# Mutating an antibody against a sterol carrier protein

The target is an SCP-2 family sterol carrier protein from Pseudomonadota.

Target sequence: MADLHAVFSSMQQRFSSSAAGDLSAVFQYQISDGEAWNVTVDNGTCKVEQGEHSDPTVTLTMDSQTLEEVMSGETDGMQAFMTGRIQADGDIMLATRLTSIFPPG

Starting antibody Fv, numbered sequentially along each chain: VH: EVQLVQSGAEVKKPGESLKISCKGSGYTFDDLFMGWVRQMPGKGLEWMGLIFIELSLPEYSPSFQGQVTISADKSITTAYLQWSSLKASDTAMYYCARKGARGFRMFDSWGQGTLVTVSS VL: DIVMTQTPLSSPVTLGQPASISCRSSQSVPNFRLLYELSWLQQRPGQPPRLLIYEASTRFSGVPDRFSGSGAGTDFTLKISRVEAEDVGVYYCMQTLLAPYTFGGGTKVEIK

Backbone model:
């Protein structure tokens, strides 16, 4: 089980404002074996909060191991989506930009 | 209403190449995946793989990895299944099926099938 | 790979009588919303497969209510309450939780 605070803190530190551009979106992370988290990207800034957002642009559902593997670069995020380890609802094409906005490390 | 129209039946010889197509109409931005299914004569259904059409990103069943190529042309909403060198054992009916991403993640639309016959 | 085992292989049924088809998966197939990623397909003679039931028990649009799906865990059932002539064909269960997606071996329903 991953340390979700550490994962989302690291994700925020890796935020690329240049890749995000003028994007305004909310990425809801539903972690099946942990707490929900949401990431708000707005006009070159990013805010990471624990909990559920009231109006997410896209919701990504996965277990904490999958999240950690994707954020570390151990597992390709699109591959995890294609095989069913990540489920997505909402603006799925927007979710494909997450690797550029939050590069793995 | 989503309709999947596949290319016509093919009669080929072993060693020949082949590319068959599945064209969708009535697609919405929810139509992200096209899958391919083989049915050998008198047999059941076998999953071959799928493609994320927008990014042309295929995923193969291990049994078919390296045996076929799945590709797409999103500009004409068409997916393809391709062999570089056909074998007699490739004789089968081939179906495409689409999977939407929003709300329902099931294969709710199927093509009419493309019969491929490979014989000397 | 998730193995789908379907029984019986053949189900001859008197017109107007019920049919019951069983499907067992080698592991449970719930998505993160706790809905089973288990579908039932019908393939009439000479036709492509068509979706009947998804999420184990939800009828797809336009499917008659004589078709019903049930099950939980690894054991799933398709029932046809009163078989009609148009119901002749082969029925498959299919899991779509994890790639590679897999089918049961099929059950042929025929009128005796």
């Amino acid at each position: 089980m991953a340390d979700l605070h550490a994962v989302f803190s690291s994700m925020q530190q890796r935020f690329s404002s240049s890749a995000a551009g003028d994007l305004s979106a909310v990425f809801q992370y539903q972690i099946s074996d942990g707490e929900a988290w949401n990431v708000t990207v707005d006009n070159g800034t990013c805010k990471v909060e624990q909990g559920e957002h009231s109006d997410p642009t896209v919701t990504l559902t996965m277990d904490s191991q999958t999240l950690e593997e994707v954020m570390s670069g151990e597992t390709d995020g699109m591959q995890a989506f294609m095989t069913g380890r990540i489920q997505a609802d909402g603006d799925i094409m927007l979710a494909t930009r997450l690797t550029s906005i939050f590069p793995p490390g | 209403e989503v309709q999947l129209v596949q290319s016509g039946a093919e009669v080929k010889k072993p060693g020949e190449s082949l590319k068959i197509s599945c064209k969708g109409s009535g697609y919405t931005f929810d139509d992200l995946f096209m899958g391919w299914v083989r049915q050998m004569p008198g047999k059941g259904l076998e999953w071959m793989g799928l493609i994320f059409i927008e990014l042309s990103l295929p995923e193969y069943s291990p049994s078919f990895q390296g045996q076929v190529t799945i590709s797409a042309d999103k500009s004409i909403t068409t997916a393809y299944l391709q062999w570089s060198s056909l074998k007699a054992s490739d004789t089968a009916m081939y179906y495409c099926a689409r999977k939407g991403a929003r709300g329902f993640r099931m294969f709710d639309s199927w093509g009419q099938g493309t019969l491929v016959t490979v014989s000397s | 790979d998730i193995v789908m085992t379907q029984t019986p292989l053949s189900s001859p049924v008197t017109l107007g009588q019920p049919a019951s088809i069983s499907c067992r998966s080698s592991q449970s197939v719930p998505n993160f919303r706790l809905l089973y990623e288990l579908s039932w397909l019908q393939q009439r003679p000479g036709q492509p497969p068509r979706l009947l039931i998804y999420e184990a028990s939800t009828r797809f649009s336009g499917v008659p209510d004589r078709f019903s799906g049930s099950g939980a865990g690894t054991d799933f059932t398709l029932k046809i309450s009163r078989v009609e002539a148009e119901d002749v064909g082969v029925y498959y269960c299919m899991q779509t939780l994890l790639a590679p997606y897999t089918f049961g071996g099929g059950t042929k329903v025929e009128i005796k």

All structures and binding effects here are computed predictions that await testing by experiment.

## Heavy-chain Leu57Glu + Phe104Glu

Q: Leu57 in CDR-H2 rests against target Met78 and Met82, while Phe104 in CDR-H3 has no lasting contact. What if both become glutamate?

A: The variant ranks far worse than the starting design, which remains the current lead. No reliable binding pose emerges, but a carboxylate is plausibly a poor partner for two nonpolar methionines.

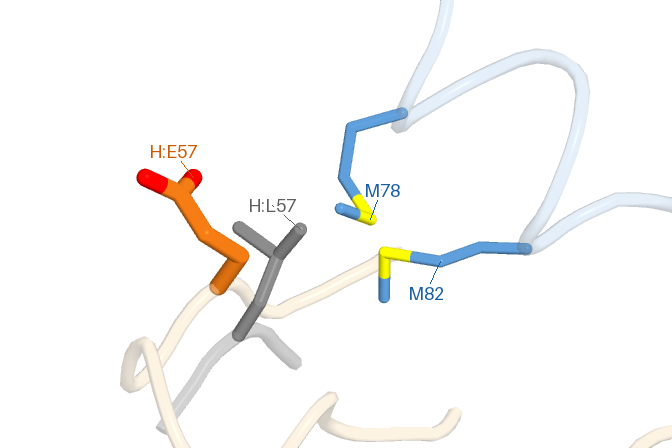
Heavy-chain Leu57Glu near target Met78 and Met82, with the old side chain gray, the new one orange and target residues blue. Only one of the repeated predictions is pictured each time, with dashes for its possible hydrogen bonds; only those that persist from model to model count as bonds in the text.

## Light-chain Asn31Ser + Phe32Asn + Leu98Arg

Q: In CDR-L1, Asn31 grazes target Gln87, and Phe32 lies against target Ser32, Thr61 and Met62. Leu98 in CDR-L3 skims target Thr83 and Gly84. How do serine, asparagine and arginine fare?

A: They are expected to reduce affinity greatly. The complex cannot be modelled with confidence, so the loss of two hydrophobic side chains is only a possible cause.

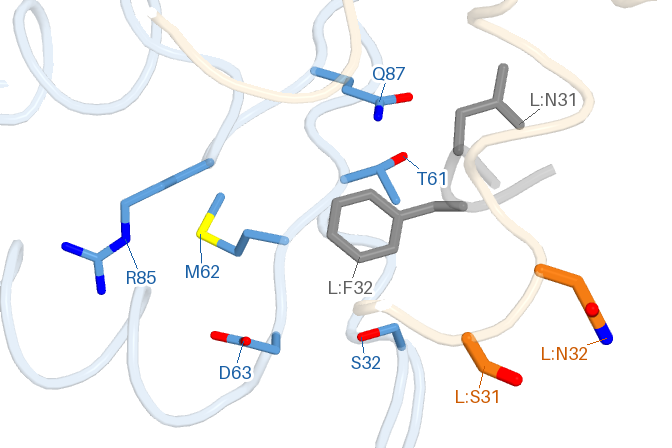
Light-chain Asn31Ser + Phe32Asn, overlaid on the earlier pose, with target Ser32, Thr61, Met62, Asp63, Arg85 and Gln87.

## Heavy-chain Leu57Asp + Ala101Leu + light-chain Tyr101Gly

Q: Heavy-chain Leu57 meets target Met78 and Met82, Ala101 in CDR-H3 lacks a steady partner, and Tyr101 in CDR-L3 brushes target Met82. What do aspartate, leucine and glycine bring?

A: The variant comes out far behind in the prediction, with no dependable pose. An acid beside the methionines is again a suspect, though either other mutation could contribute.

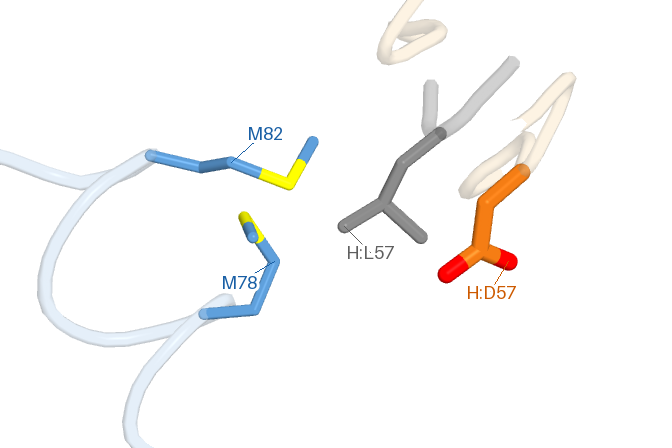
Heavy-chain Leu57Asp with target Met78 and Met82.

## Heavy-chain Phe33Tyr + Leu57Ile + Arg105Thr

Q: Phe33 in CDR-H1 presses on target Phe81 and Met82, Leu57 covers target Met78 and Met82, and Arg105 in CDR-H3 just reaches target Gln87. What about tyrosine, isoleucine and threonine?

A: The calculation strongly disfavors them and leaves the contacts uncertain. An added hydroxyl or altered branching may fit the nonpolar patch badly, or the arginine may be needed.

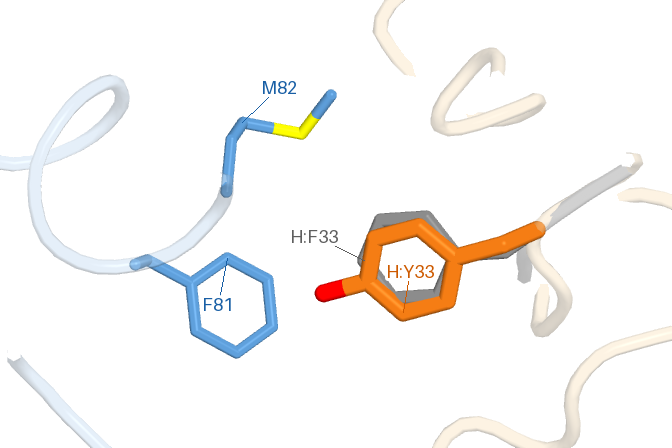
Heavy-chain Phe33Tyr, overlaid on the earlier pose, with target Phe81 and Met82.

## Heavy-chain Arg105Lys

Q: Arg105 lightly touches target Gln87. What happens with lysine, which keeps the positive charge?

A: The variant ranks worse, and the starting design still leads. There is no trustworthy pose to inspect, but this single mutation suggests that arginine's reach or hydrogen-bonding guanidinium group matters beyond its charge.

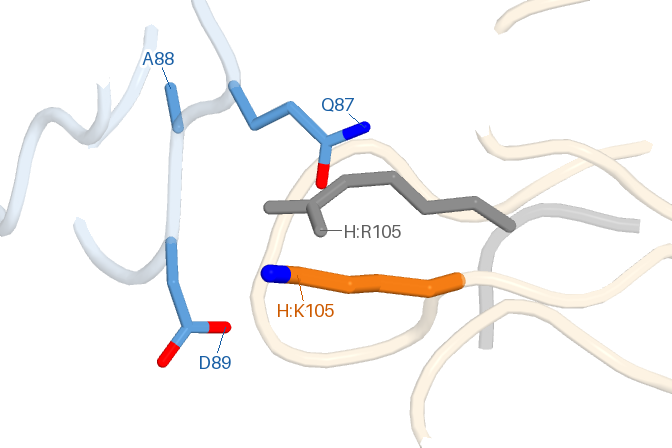
Heavy-chain Arg105Lys with target Gln87, Ala88 and Asp89.

## Heavy-chain Phe33His + Gly103Arg + light-chain Ala99Tyr

Q: Heavy-chain Phe33 contacts target Phe81 and Met82, while Gly103 in CDR-H3 has no stable partner. Ala99 in CDR-L3 sits against target Thr83, their backbones hydrogen-bonded. How do histidine, arginine and tyrosine compare?

A: They rank far lower and give no convincing pose. Histidine may be too polar for the patch, and enlarging two very small residues could crowd the loops.

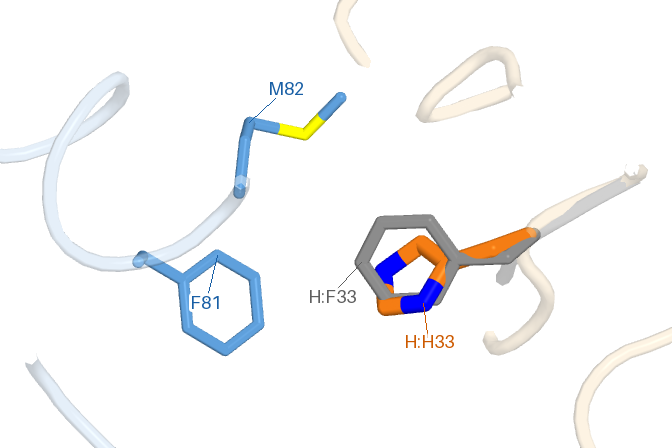
Heavy-chain Phe33His, overlaid on the earlier pose, with target Phe81 and Met82.

## Heavy-chain Lys99Thr

Q: Lys99, at the base of CDR-H3, makes no sustained contact with the target. What does threonine do here?

A: It is expected to enhance affinity, and this variant becomes the current lead. Thr99 has no steady contact either, but its loop engages. Heavy-chain Arg102 meets target Ile92, while heavy-chain Gly103 and Arg105 hydrogen-bond to the target backbone at Ala88 and Phe81, respectively. Heavy-chain Phe52 loses target Met78. The shorter, uncharged side chain probably helps indirectly, by letting the loop settle onto the target.

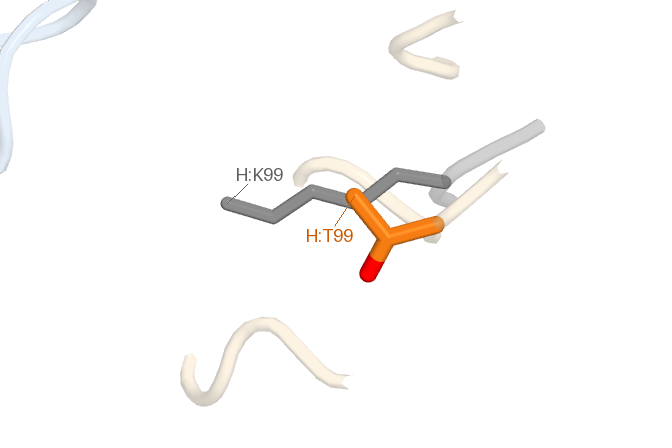
Heavy-chain Lys99Thr, with no target residue near enough to draw.

## Heavy-chain Glu54Ala + Leu55Val + light-chain Ala99Leu

Q: Glu54 and Leu55 in CDR-H2 both lean on target Met93, and light-chain Ala99 holds target Thr83. What if the first two shrink to alanine and valine while the third grows to leucine?

A: The variant ranks below the current lead. Heavy-chain Ala54 still reaches target Met93, but neighboring Val55 has no firm contact. Light-chain Leu99 touches target Thr83 without the backbone hydrogen bond. Either loss might account for the drop.

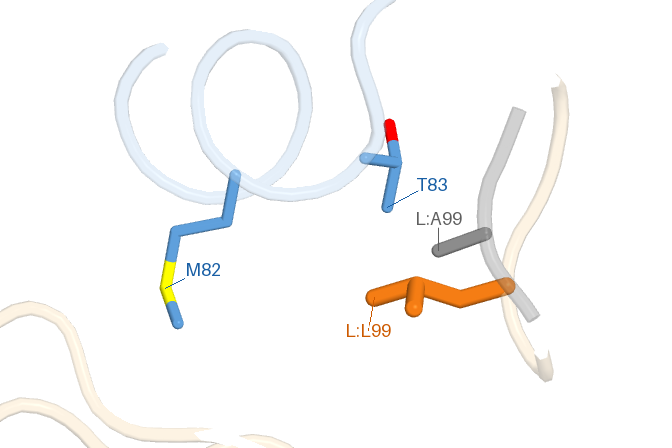
Light-chain Ala99Leu with target Met82 and Thr83.

## Heavy-chain Asp30Asn + light-chain Leu97Val

Q: Asp30 in CDR-H1 has no regular contact, and Leu97 in CDR-L3 grazes target Thr83 and Gly84. What follows from asparagine and valine?

A: The pair comes out ahead in the prediction and joins the current lead. Contacts at both positions are unchanged. Elsewhere, target Gln87 gains packing from heavy-chain Phe104 and a hydrogen bond from light-chain Glu37, and light-chain Arg33 bonds to the backbone of target Gly84. Light-chain Phe32 leaves target Thr61, Met62 and Gln87. The benefit appears indirect and cannot be assigned to either mutation.

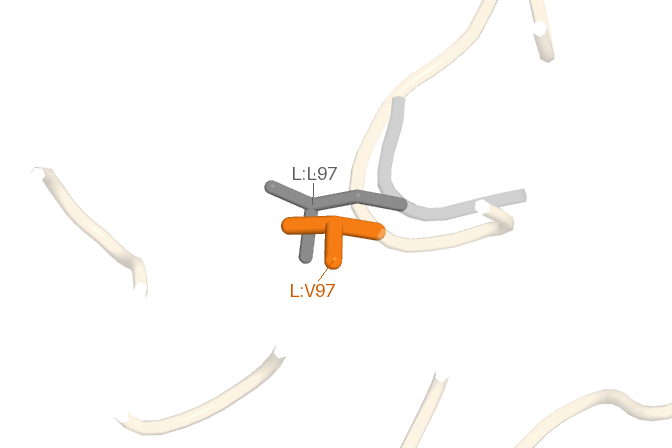
Light-chain Leu97Val, with no target residue near enough to draw.

## Heavy-chain Glu54Ala + light-chain Ala99Leu

Q: Heavy-chain Glu54 lies on target Met93, and light-chain Ala99 on target Thr83. How do alanine and leucine fare with heavy-chain Leu55 left in place?

A: They rank far worse. Light-chain Leu99 preserves both packing and the backbone bond, but heavy-chain Ala54 loses target Met93. Heavy-chain Asp31 and Glu59 also part from target Ile92 and Thr83, respectively. Reduced coverage of Met93 is one possible explanation.

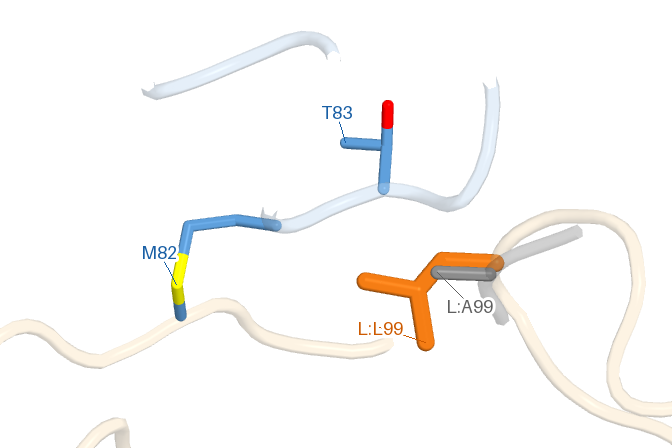
Light-chain Ala99Leu beside target Met82 and Thr83.

## Heavy-chain Ala101Val + light-chain Leu34Gly

Q: Heavy-chain Ala101 now skims target Phe81, Ala88 and Ile92, while Leu34 in CDR-L1 lacks a steady contact. What about valine and glycine?

A: The calculation disfavors the pair. Heavy-chain Val101 settles against target Ile92, and light-chain Phe32 regains its lost partners. However, heavy-chain Asp31, Phe52 and Phe104 lose target Ile92, Met93 and Gln87, respectively. Glycine may loosen CDR-L1, though the two effects cannot be separated.

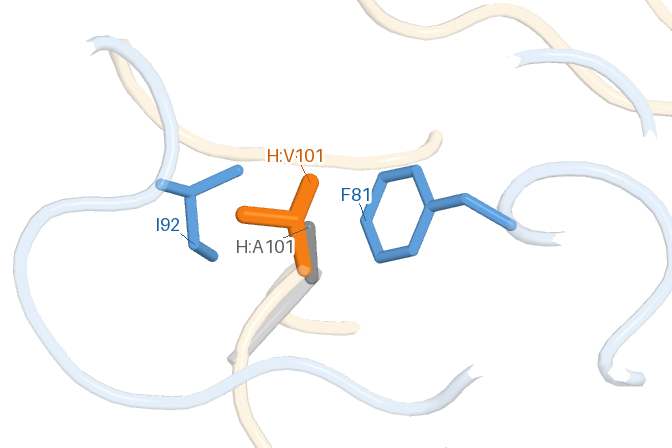
Heavy-chain Ala101Val with target Phe81 and Ile92.

## Heavy-chain Leu32Tyr + Ala101Ile + light-chain Ala99Leu

Q: Leu32 in CDR-H1 has no stable contact, heavy-chain Ala101 brushes target Phe81, Ala88 and Ile92, and light-chain Ala99 holds target Thr83. What if they grow to tyrosine, isoleucine and leucine?

A: The variant ranks higher and becomes the current lead. Heavy-chain Ile101 fits against target Ile92, light-chain Leu99 keeps both interactions with target Thr83, and heavy-chain Tyr32 finds no steady partner. Among other shifts, heavy-chain Phe52 and Leu55 gain target Met78, though Phe52 leaves target Met93. Fuller hydrophobic packing may explain the gain, but no single mutation can claim it.

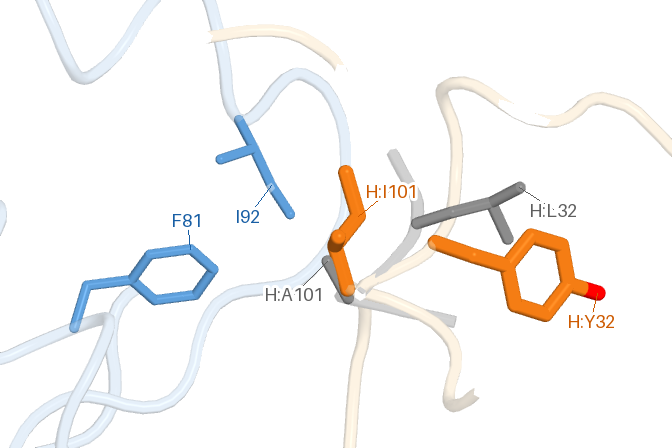
Heavy-chain Leu32Tyr + Ala101Ile with target Phe81 and Ile92.

## Heavy-chain Leu57Glu + Pro58Ala + light-chain Phe32Val

Q: Heavy-chain Leu57 spans target Met78 and Met82, its neighbor Pro58 grazes Met82, and light-chain Phe32 now lacks a lasting contact. How do glutamate, alanine and valine compare?

A: They are expected to reduce affinity. Heavy-chain Glu57 keeps target Met82 but loses Met78, and contacts at the other mutated positions are unchanged. Light-chain Asn31 slips off target Ser32. The methionine pair again seems to prefer leucine to an acid.

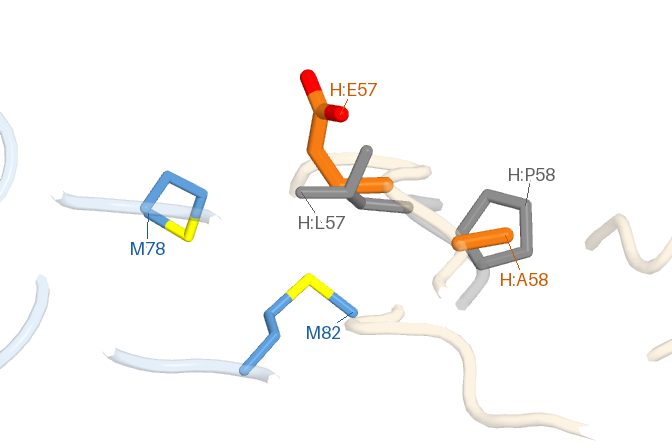
Heavy-chain Leu57Glu + Pro58Ala with target Met78 and Met82.

## Heavy-chain Leu50Glu + Arg102His

Q: Leu50 in CDR-H2 just touches target Met82. Arg102 in CDR-H3 lies along target Ile92 and hydrogen-bonds to the backbone of target Gly90. What do glutamate and histidine do?

A: The variant falls far behind in the prediction. His102 loses both interactions and only skims target Gln87 and Ala88. Heavy-chain Gly103 loses its backbone bond, and heavy-chain Phe52 and Phe104 leave target Met82 and Gln87. Histidine probably lacks arginine's reach, while Glu50, still grazing Met82, brings charge to a nonpolar surface.

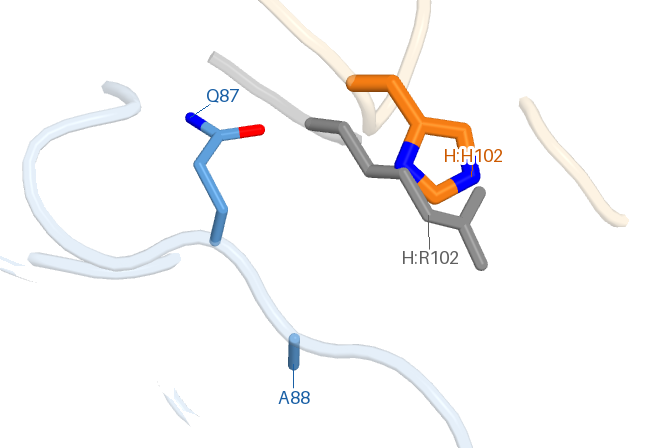
Heavy-chain Arg102His, with the old binder overlaid on the new pose, near target Gln87 and Ala88.

## Heavy-chain Glu54Ala + Phe104Glu

Q: Glu54 rests on target Met93, and Phe104 on target Gln87. What if they become alanine and glutamate?

A: The variant ranks far lower. Ala54 retains Met93, but Glu104 has no steady partner. Light-chain Arg33 and Leu98 lose target Gln87 and Arg85, although light-chain Phe32 recovers its original contacts. The aromatic ring may provide a flat surface for Gln87 that glutamate cannot replace.

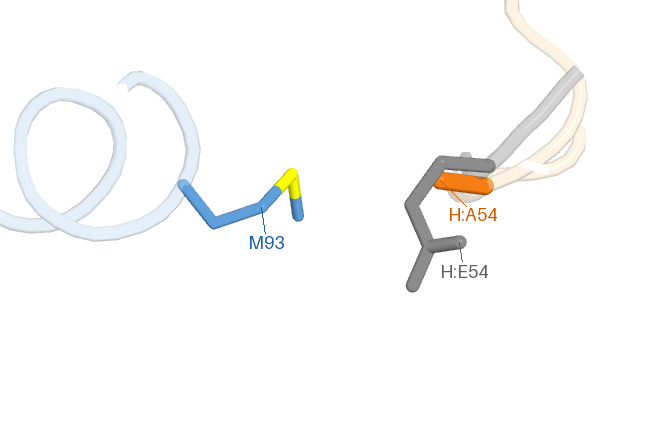
Heavy-chain Glu54Ala with target Met93.

## Heavy-chain Glu54Ala + light-chain Phe32Val + Arg33Gly

Q: Heavy-chain Glu54 meets target Met93, and light-chain Phe32 has no firm contact. Arg33 in CDR-L1 lies against target Gln87 and bonds to the backbone of target Gly84. What about alanine, valine and glycine?

A: A large reduction in affinity is expected. Ala54 keeps Met93, Val32 stays unengaged, and Gly33 merely brushes target Ser32. Heavy-chain packing shifts, with gains and losses, and heavy-chain Gly103 loses its backbone bond. Removing the arginine's interactions is a likely contributor.

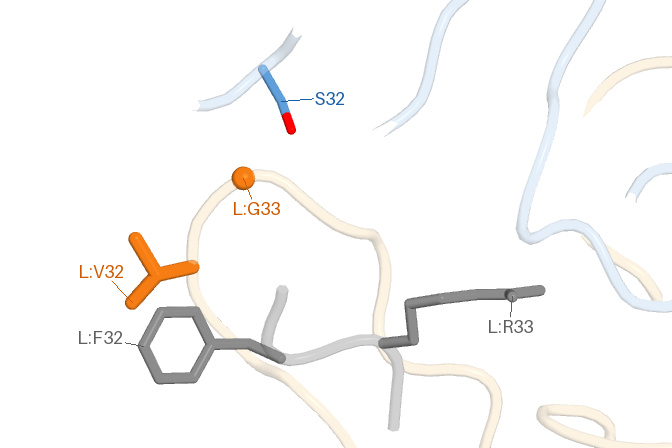
Light-chain Phe32Val + Arg33Gly, with the old binder overlaid on the new pose, near target Ser32.

## Light-chain Glu37Gly

Q: In the current lead, Glu37 in CDR-L1 makes only glancing contact with target Gln87. What happens when glycine replaces it?

A: The mutation is strongly disfavored by the calculation. Gly37 has no stable contact, light-chain Arg33 leaves target Gln87, and light-chain Phe32 replaces Asn31 against target Ser32. The glutamate's own contact hardly explains so large an effect, so it may help organize the loop.

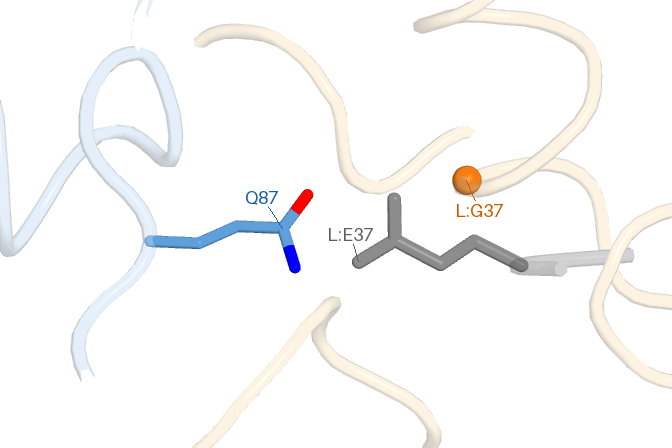
Light-chain Glu37Gly with target Gln87.

## The resulting design and what the target wants

The best design combines heavy-chain Asp30Asn + Leu32Tyr + Lys99Thr + Ala101Ile with light-chain Leu97Val + Ala99Leu. It ranks far better than the start, and its interface is predicted with confidence.

Final sequence: VH: EVQLVQSGAEVKKPGESLKISCKGSGYTFNDYFMGWVRQMPGKGLEWMGLIFIELSLPEYSPSFQGQVTISADKSITTAYLQWSSLKASDTAMYYCARTGIRGFRMFDSWGQGTLVTVSS VL: DIVMTQTPLSSPVTLGQPASISCRSSQSVPNFRLLYELSWLQQRPGQPPRLLIYEASTRFSGVPDRFSGSGAGTDFTLKISRVEAEDVGVYYCMQTVLLPYTFGGGTKVEIK

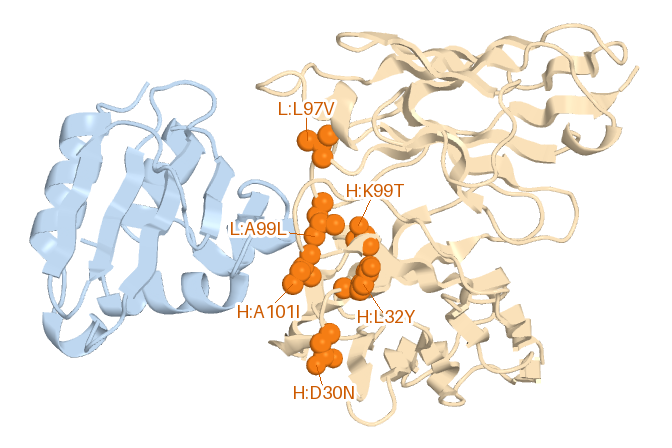
The final complex, with the target pale blue, the binder pale orange and side chains that differ from the start as orange spheres.

The predictions favor hydrophobic cover for the target's helical Met78, Phe81, Met82, Ile92 and Met93. The heavy chain supplies it through aromatic Phe33 and Phe52 and aliphatic Leu55, Leu57 and Ile101, with Glu54 also resting on target Met93.

They also favor hydrogen bonds to the target backbone. Heavy-chain Arg102 reaches target Gly90, heavy-chain Arg105 reaches target Phe81 and Met82, and light-chain Arg33 reaches target Gly84. The backbones of heavy-chain Gly103 and light-chain Leu99 pair with target Ala88 and Thr83. Around target Gln87, the preferred arrangement keeps aromatic heavy-chain Phe104 and acidic light-chain Glu37. At heavy-chain position 99, threonine is favored over lysine, apparently through its effect on the loop.

The clearest mutations to avoid are heavy-chain Arg105Lys and light-chain Glu37Gly, each disfavored alone. Variants also rank lower whenever they place acids at heavy-chain positions 50, 57 or 104, make heavy-chain Phe33 more polar, shorten heavy-chain Glu54, or replace heavy-chain Arg102 or light-chain Arg33, although that evidence comes only from combined mutations.